Client: The target is a DUF5615 domain-containing protein from Nocardioidaceae, possibly just one domain of it: MFDVVDTRSLGLQRADDEEIVDVAAEENRTIVSADTDFGTILATRQAQKPSFVLLRRTQGLSPETIAAVLASNLPACAVELHEGAVVVISDEVVRVRSLPIALSTPSS

The starting binder is a nanobody, numbered sequentially rather than by an antibody scheme: QVQLVESGGGLVQTGGSLRLSCAASGRSISIFAMGWFRQAPGKEREFVSSINPGGDTTFYANSVKGRFTISRDNAKNTVYLQMNSLKAEDTAVYYCAATIGGYYGLQDPNSYKYWGQGTQVTVSS

What is the site like?

Consultant: A target helix presents hydrophobic I20, V23 and A24 among acidic E19, D22, E26 and E27. The site also includes strand residues V4 to D6, helical S9 and L10, and loop residues G11, L12, A15, D16 and R29. All structures and outcomes here are computed predictions about the interface, not measurements.

Client: Does S28->R/I31->M/I100->Y weaken or strengthen the binder's grip?

Consultant: It weakens the predicted grip. Positions 28 and 31 lie in the binder's CDR1 loop, and 100 in CDR3. Neither the start nor this variant can be placed reliably on the target, so contacts cannot explain the result.

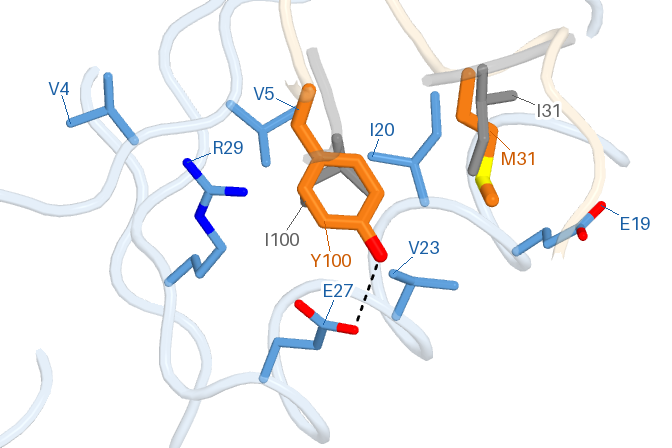
I100->Y and I31->M near target V5, E19, V23 and E27, with old side chains gray, new ones orange and target residues blue. Here and below, any dashes link polar atoms that lie close in one sampled model; some don't hold up in repeat predictions, and the text doesn't count them.

Client: Is I31->R/S111->F/Y114->F beneficial, detrimental or neutral?

Consultant: Detrimental, as modelled. CDR1 gains a positive charge, while CDR3 gains a ring and loses hydroxyls, but the binding position stays uncertain. The start remains the parent sequence, the best design so far, on which each round builds.

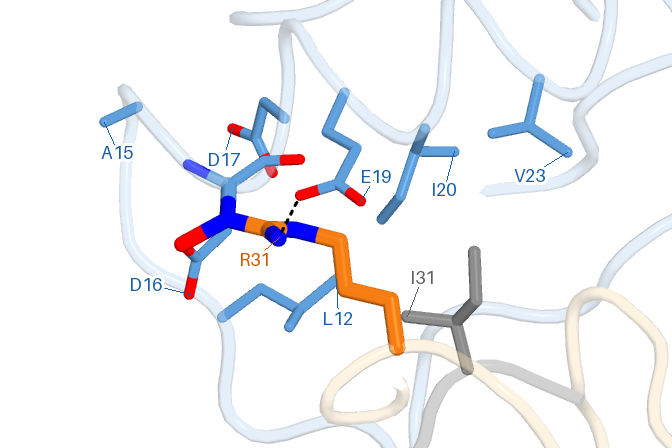
I31->R with target L12, D16, D17, E19 and V23.

Client: Does R27->S/I31->K/T99->Q lose or gain affinity relative to the parent sequence?

Consultant: It loses predicted affinity. A positive charge moves along CDR1 and CDR3 gets a longer polar side chain, with no dependable interface to interpret.

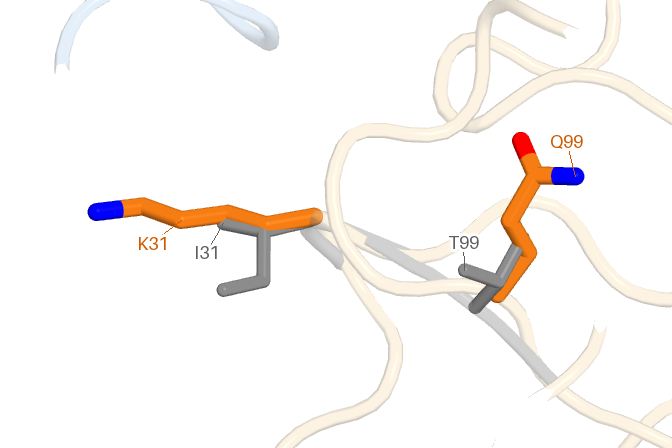
I31->K and T99->Q, with the old binder overlaid on the new pose and no target residue near enough to draw.

Client: Does T99->S/I100->D/Y104->P reduce affinity?

Consultant: Yes, computed affinity falls. CDR3 trades large hydrophobic side chains for an acid and a backbone-restricting proline, but the docking is too doubtful to show why that hurts.

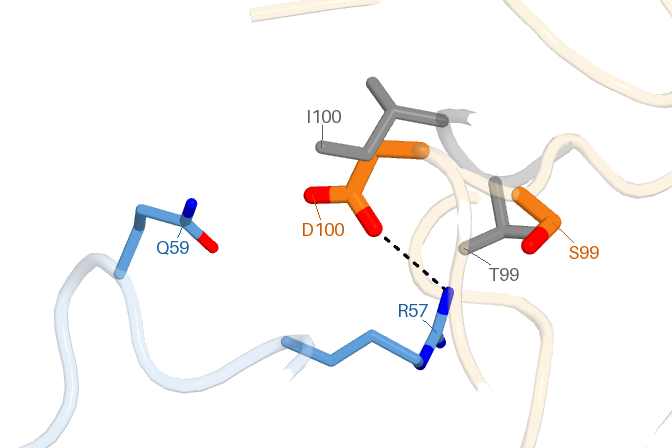
I100->D and T99->S near target R57 and Q59, with the old binder overlaid on the new pose.

Client: Does R27->D/F32->I/I100->P/Y114->L impair binding?

Consultant: Yes, predicted binding is impaired. This round reverses a CDR1 charge, removes an aromatic ring from both CDR1 and CDR3, and adds a proline. Again, no trustworthy contacts emerge.

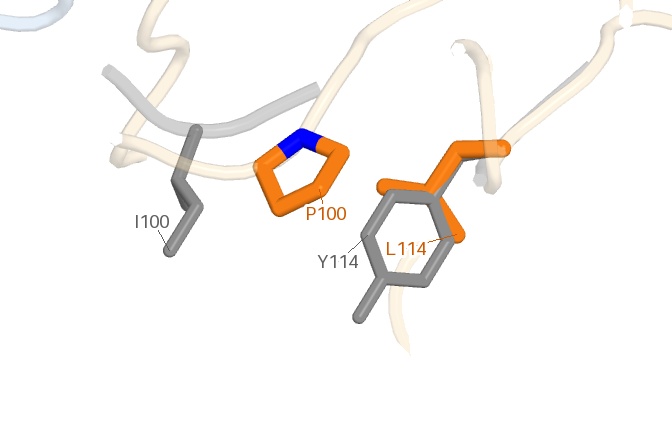
I100->P and Y114->L, with the old binder overlaid on the new pose and no target residue within drawing range.

Client: Does R27->Y/I100->Y/K113->Q leave binding unchanged?

Consultant: No, modelled binding goes down. Adding tyrosines and removing positive charges in CDR1 and CDR3 leaves the binder's placement unresolved.

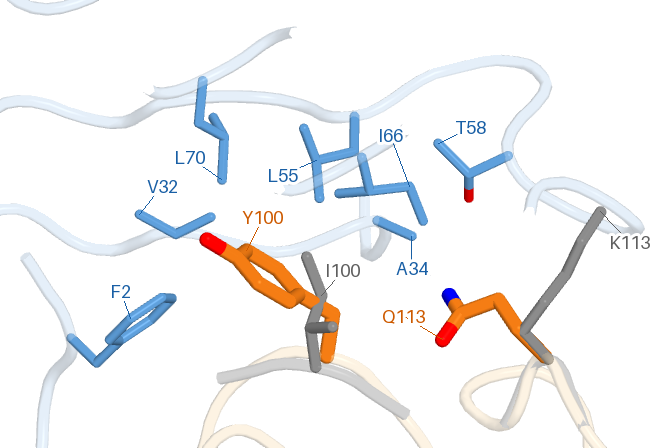
I100->Y and K113->Q near target F2, V32, L55 and I66, with the old binder overlaid on the new pose.

Client: Does S30->T/I31->Y/F32->L/I100->L loosen or tighten the grip?

Consultant: It is expected to loosen it. These changes reshape CDR1 and CDR3 without altering charge, and give no credible arrangement to explain the loss. The parent sequence is still the start.

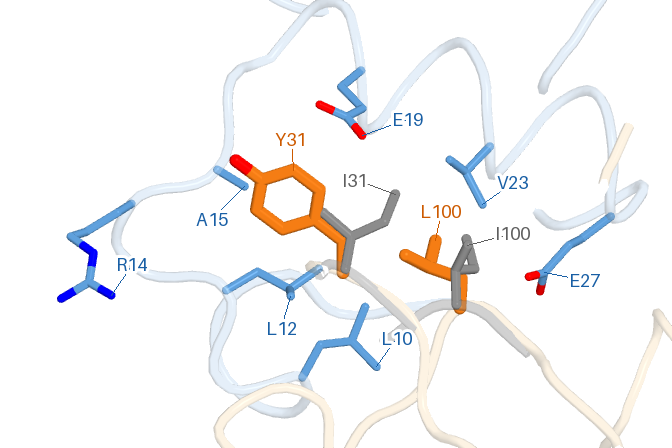
I100->L and I31->Y near target L10, L12, E19 and V23, with the old binder overlaid on the new pose.

Client: Which label fits S28->Y/S30->Y/I31->L/I100->F: beneficial, detrimental or neutral?

Consultant: Beneficial, by a large predicted margin, and it becomes the parent sequence. The previously unplaced binder now has a defined interface. In CDR1, Y28 lies against target E19, D22 and V23 and hydrogen-bonds to D22. Binder Y30 rests on target L12, A15 and E19, hydrogen-bonding to E19 and the D16 backbone, while binder L31 meets target E19, I20 and V23.

In CDR3, F100 nestles among target V5, V23, A24, E27 and R29, its backbone hydrogen-bonding to R29. The tyrosines plausibly suit the acidic rim, offering both a ring and a hydrogen-bond donor, while leucine and phenylalanine cover the hydrophobic middle. No single change can take the credit.

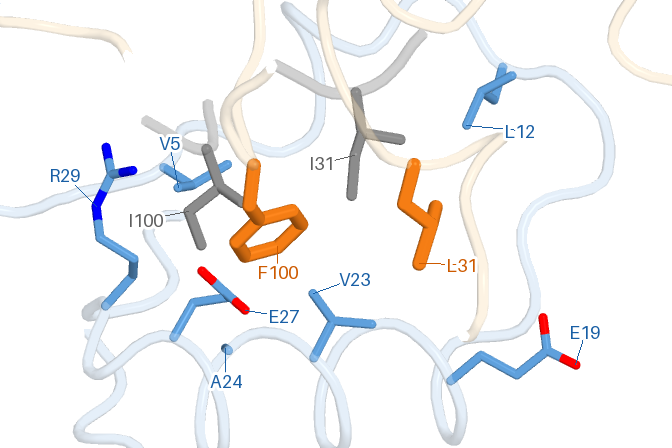
I100->F and I31->L with target V5, E19, V23, A24, E27 and R29.

Client: Does P53->A/G101->A lose or gain affinity?

Consultant: It gains predicted affinity, and both changes carry forward. In CDR2, proline contacts target L10 and L12, whereas alanine here keeps only L12. In CDR3, glycine grazes target V5 and L10, and alanine grazes V5 and R29. Binder F100 now also reaches target L10, so altered loop flexibility may seat that ring better.

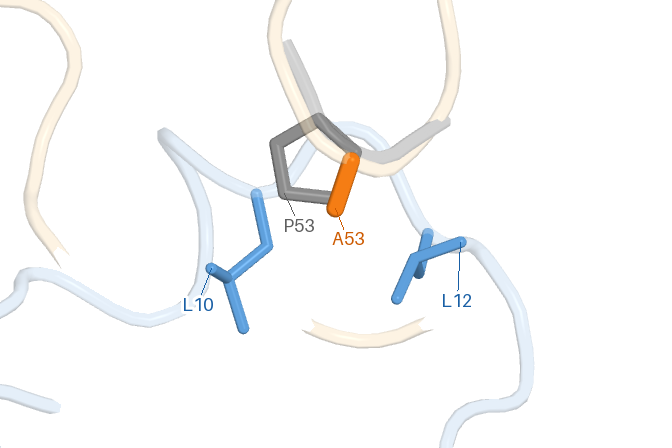
P53->A beside target L10 and L12.

Client: Does Y30->K/F100->I reduce affinity?

Consultant: Yes, predicted affinity drops sharply, and the binder no longer docks convincingly. Lysine could complement target E19, but lacks the ring that lies on target L12 and A15. Isoleucine probably fills the space between target V5, L10 and V23 less well than phenylalanine. Either change could be responsible.

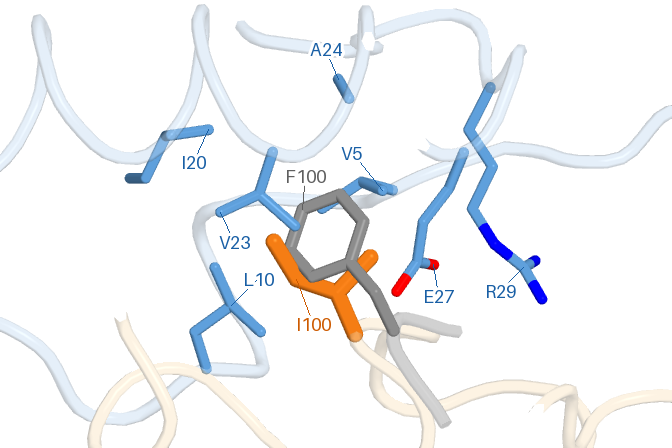
F100->I among target V5, L10, V23, A24 and R29.

Client: Does F32->Y/G102->D/Y103->I impair binding?

Consultant: No, it improves modelled binding and becomes the parent sequence. Binder Y32 keeps the ring contacts with target V23 and E27 and adds a hydrogen bond to E27. Where binder G102 only brushes target V4, V5 and S9, D102 hydrogen-bonds to the target's D6 backbone. Binder I103 sits against target S9, as the tyrosine does. The new hydrogen bonds may outweigh a lost salt bridge between binder R27 and target E26.

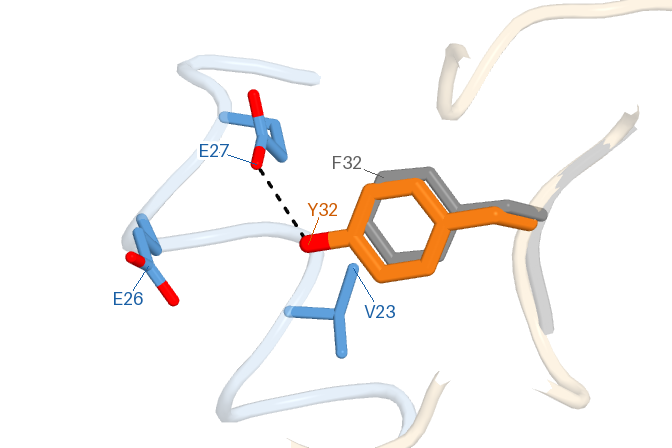
F32->Y beside target V23, E26 and E27.

Client: Does Y28->P/Y32->F/D56->G/F100->L leave binding unchanged?

Consultant: No, computed binding falls steeply, and the placement becomes unreliable. The hydroxyls that bond to target D22 and E27 disappear, as do the aromatic rings at binder 28 and 100. Those losses seem likelier causes than removing CDR2's D56, which only skims target G11.

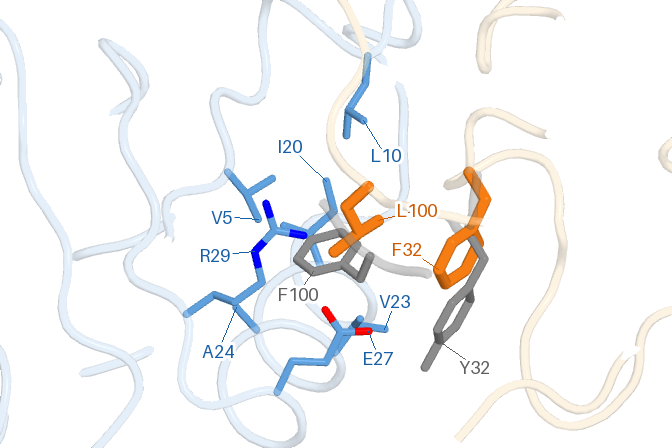
F100->L and Y32->F with target V5, L10, V23, E27 and R29.

Client: Does Y28->N/N52->Q/G54->S/D56->H weaken or strengthen the grip?

Consultant: It greatly weakens the predicted grip, leaving no dependable complex. In the parent sequence, binder N52 hydrogen-bonds to the backbone of target S9 and L10, and binder G54 bonds backbone to backbone with L10. Larger residues might disturb that close fit, while asparagine at binder 28 cannot cover the target helix as tyrosine does.

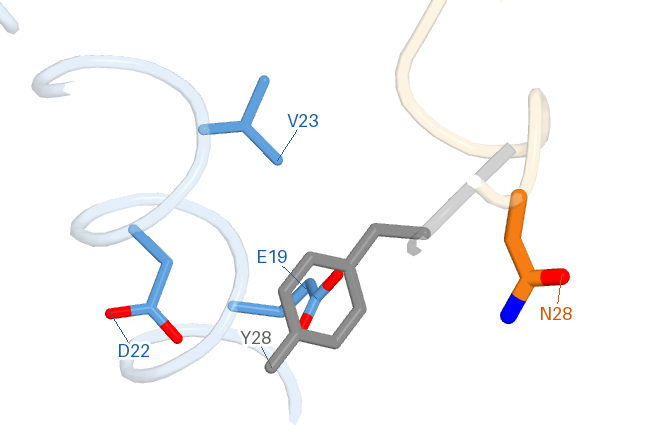
Y28->N beside target E19, D22 and V23.

Client: Would you call Y32->F/A53->P/D102->G/I103->Y beneficial, detrimental or neutral?

Consultant: Detrimental, in the prediction. Restoring these starting residues removes the hydrogen bonds from binder 32 to target E27 and from binder 102 to target D6, and binder F100 loses target L10. Binder 53 touches target L10 and L12 either way in this comparison, and binder 103 stays on target S9. That points toward the lost interactions, without separating them.

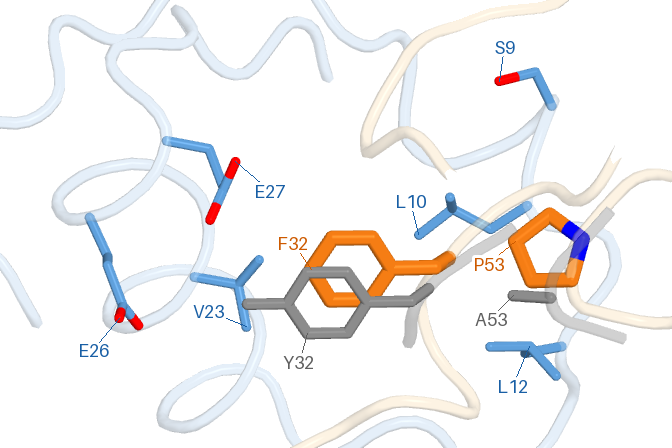
Y32->F and A53->P with target L10, L12, V23 and E27.

Client: Does Y28->L/N52->I/G54->K lose or gain affinity against the parent sequence?

Consultant: It loses a great deal of predicted affinity, with no clear binding position left. Leucine cannot make tyrosine's hydrogen bond to target D22, nor isoleucine replace asparagine's bonds to the target backbone. Lysine may also crowd the spot where glycine approaches target L10.

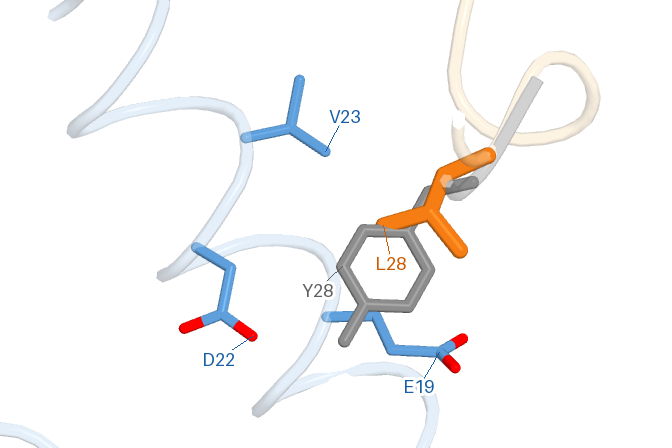
Y28->L beside target E19, D22 and V23.

Client: Does Y28->F/K113->D reduce affinity?

Consultant: Yes, modelled affinity is reduced. Binder F28 still lies on target E19 and V23 but loses D22. In CDR3, K113's salt bridge to target E27 gives way to an aspartate near that same acid, probably a repulsive pairing. Binder R27 also loses a salt bridge to target D22, and binder F100 loses target L10. A new salt bridge from D113 to target R29 and a hydrogen bond from binder Q1 to target E26 apparently do not compensate.

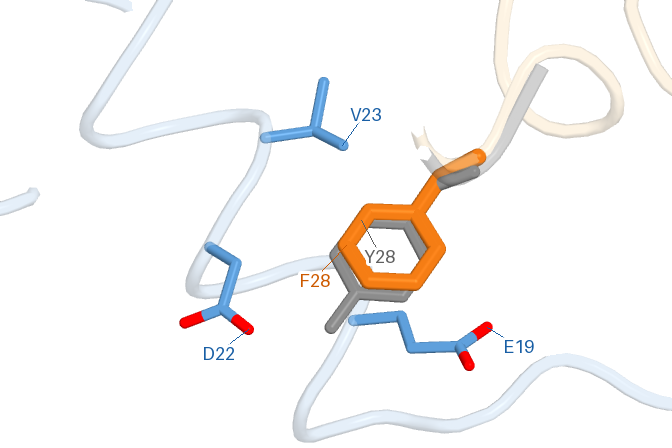
Y28->F beside target E19, D22 and V23.

Client: Does Y30->W/Y114->F impair binding?

Consultant: Yes, it is predicted to. Binder W30 only grazes target L12 and E19, giving up tyrosine's packing and its hydrogen bonds to target D16 and E19. Binder F114 loses the hydrogen bond and most contact with target E27, and binder A53 loses target L10. An aromatic ring alone seems insufficient at one or both positions.

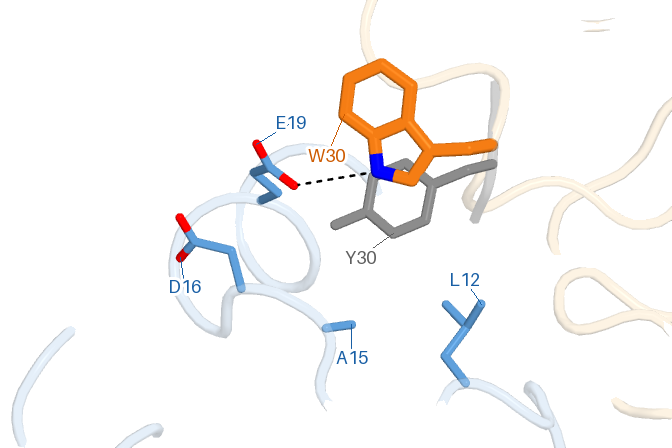
Y30->W with target L12, A15, D16 and E19.

Client: Does L31->D/F100->R/I103->M leave binding unchanged?

Consultant: No, expected binding goes far down, and the binder cannot be positioned with confidence. Aspartate brings negative charge where leucine meets target E19, I20 and V23, and arginine brings positive charge to a largely hydrophobic patch beside target R29. Charge burial and repulsion are both plausible causes. The effect of methionine near target S9 is unclear.

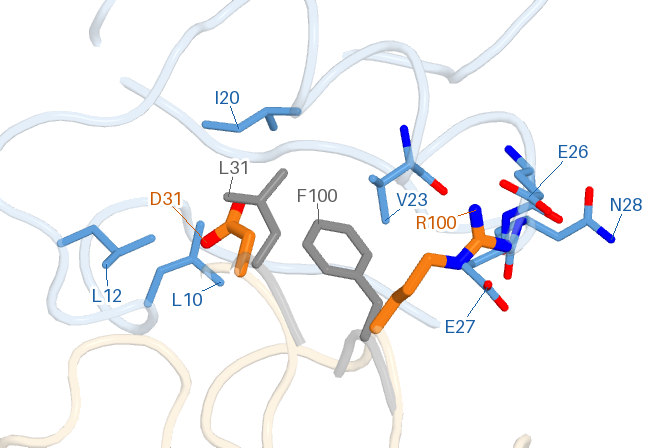
F100->R and L31->D near target L10, I20, V23 and E27, with the variant overlaid on the earlier design's pose.

Client: Which design is best overall?

Consultant: The one carrying S28->Y/S30->Y/I31->L/F32->Y/P53->A/I100->F/G101->A/G102->D/Y103->I. It has a confidently modelled interface and is predicted to bind far better than the start: QVQLVESGGGLVQTGGSLRLSCAASGRYIYLYAMGWFRQAPGKEREFVSSINAGGDTTFYANSVKGRFTISRDNAKNTVYLQMNSLKAEDTAVYYCAATFADIYGLQDPNSYKYWGQGTQVTVSS

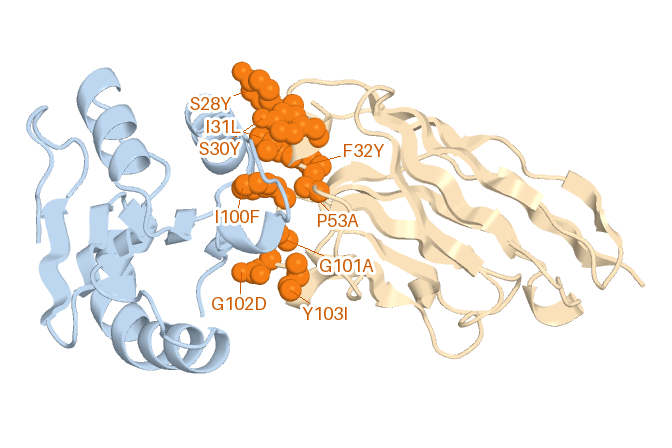
The whole final complex, with the target pale blue, the binder pale orange and side chains that differ from the start as orange spheres.

Client: What does this target want from a binder?

Consultant: The predictions favor a hydrophobic centre, with binder F100 against target V5, L10, V23 and A24, and binder L31 against target I20 and V23. Around it, they favor tyrosines at binder 28, 30, 32 and 114, which both pack and hydrogen-bond to target D22, E19 and E27. Positive binder R27 and K113 pair with target D22 and E27. Short polar N52 and D102 and tiny G54 let the binder bond to the target's backbone, and alanines at binder 53 and 101 are favored as a pair.

They disfavor charge in the centre, smaller aliphatic residues at binder 100, loss of the rim's hydroxyls, an acid at binder 113 and added bulk at binder 52 and 54. Because every round combines changes, each preference is an inference from grouped outcomes and modelled contacts.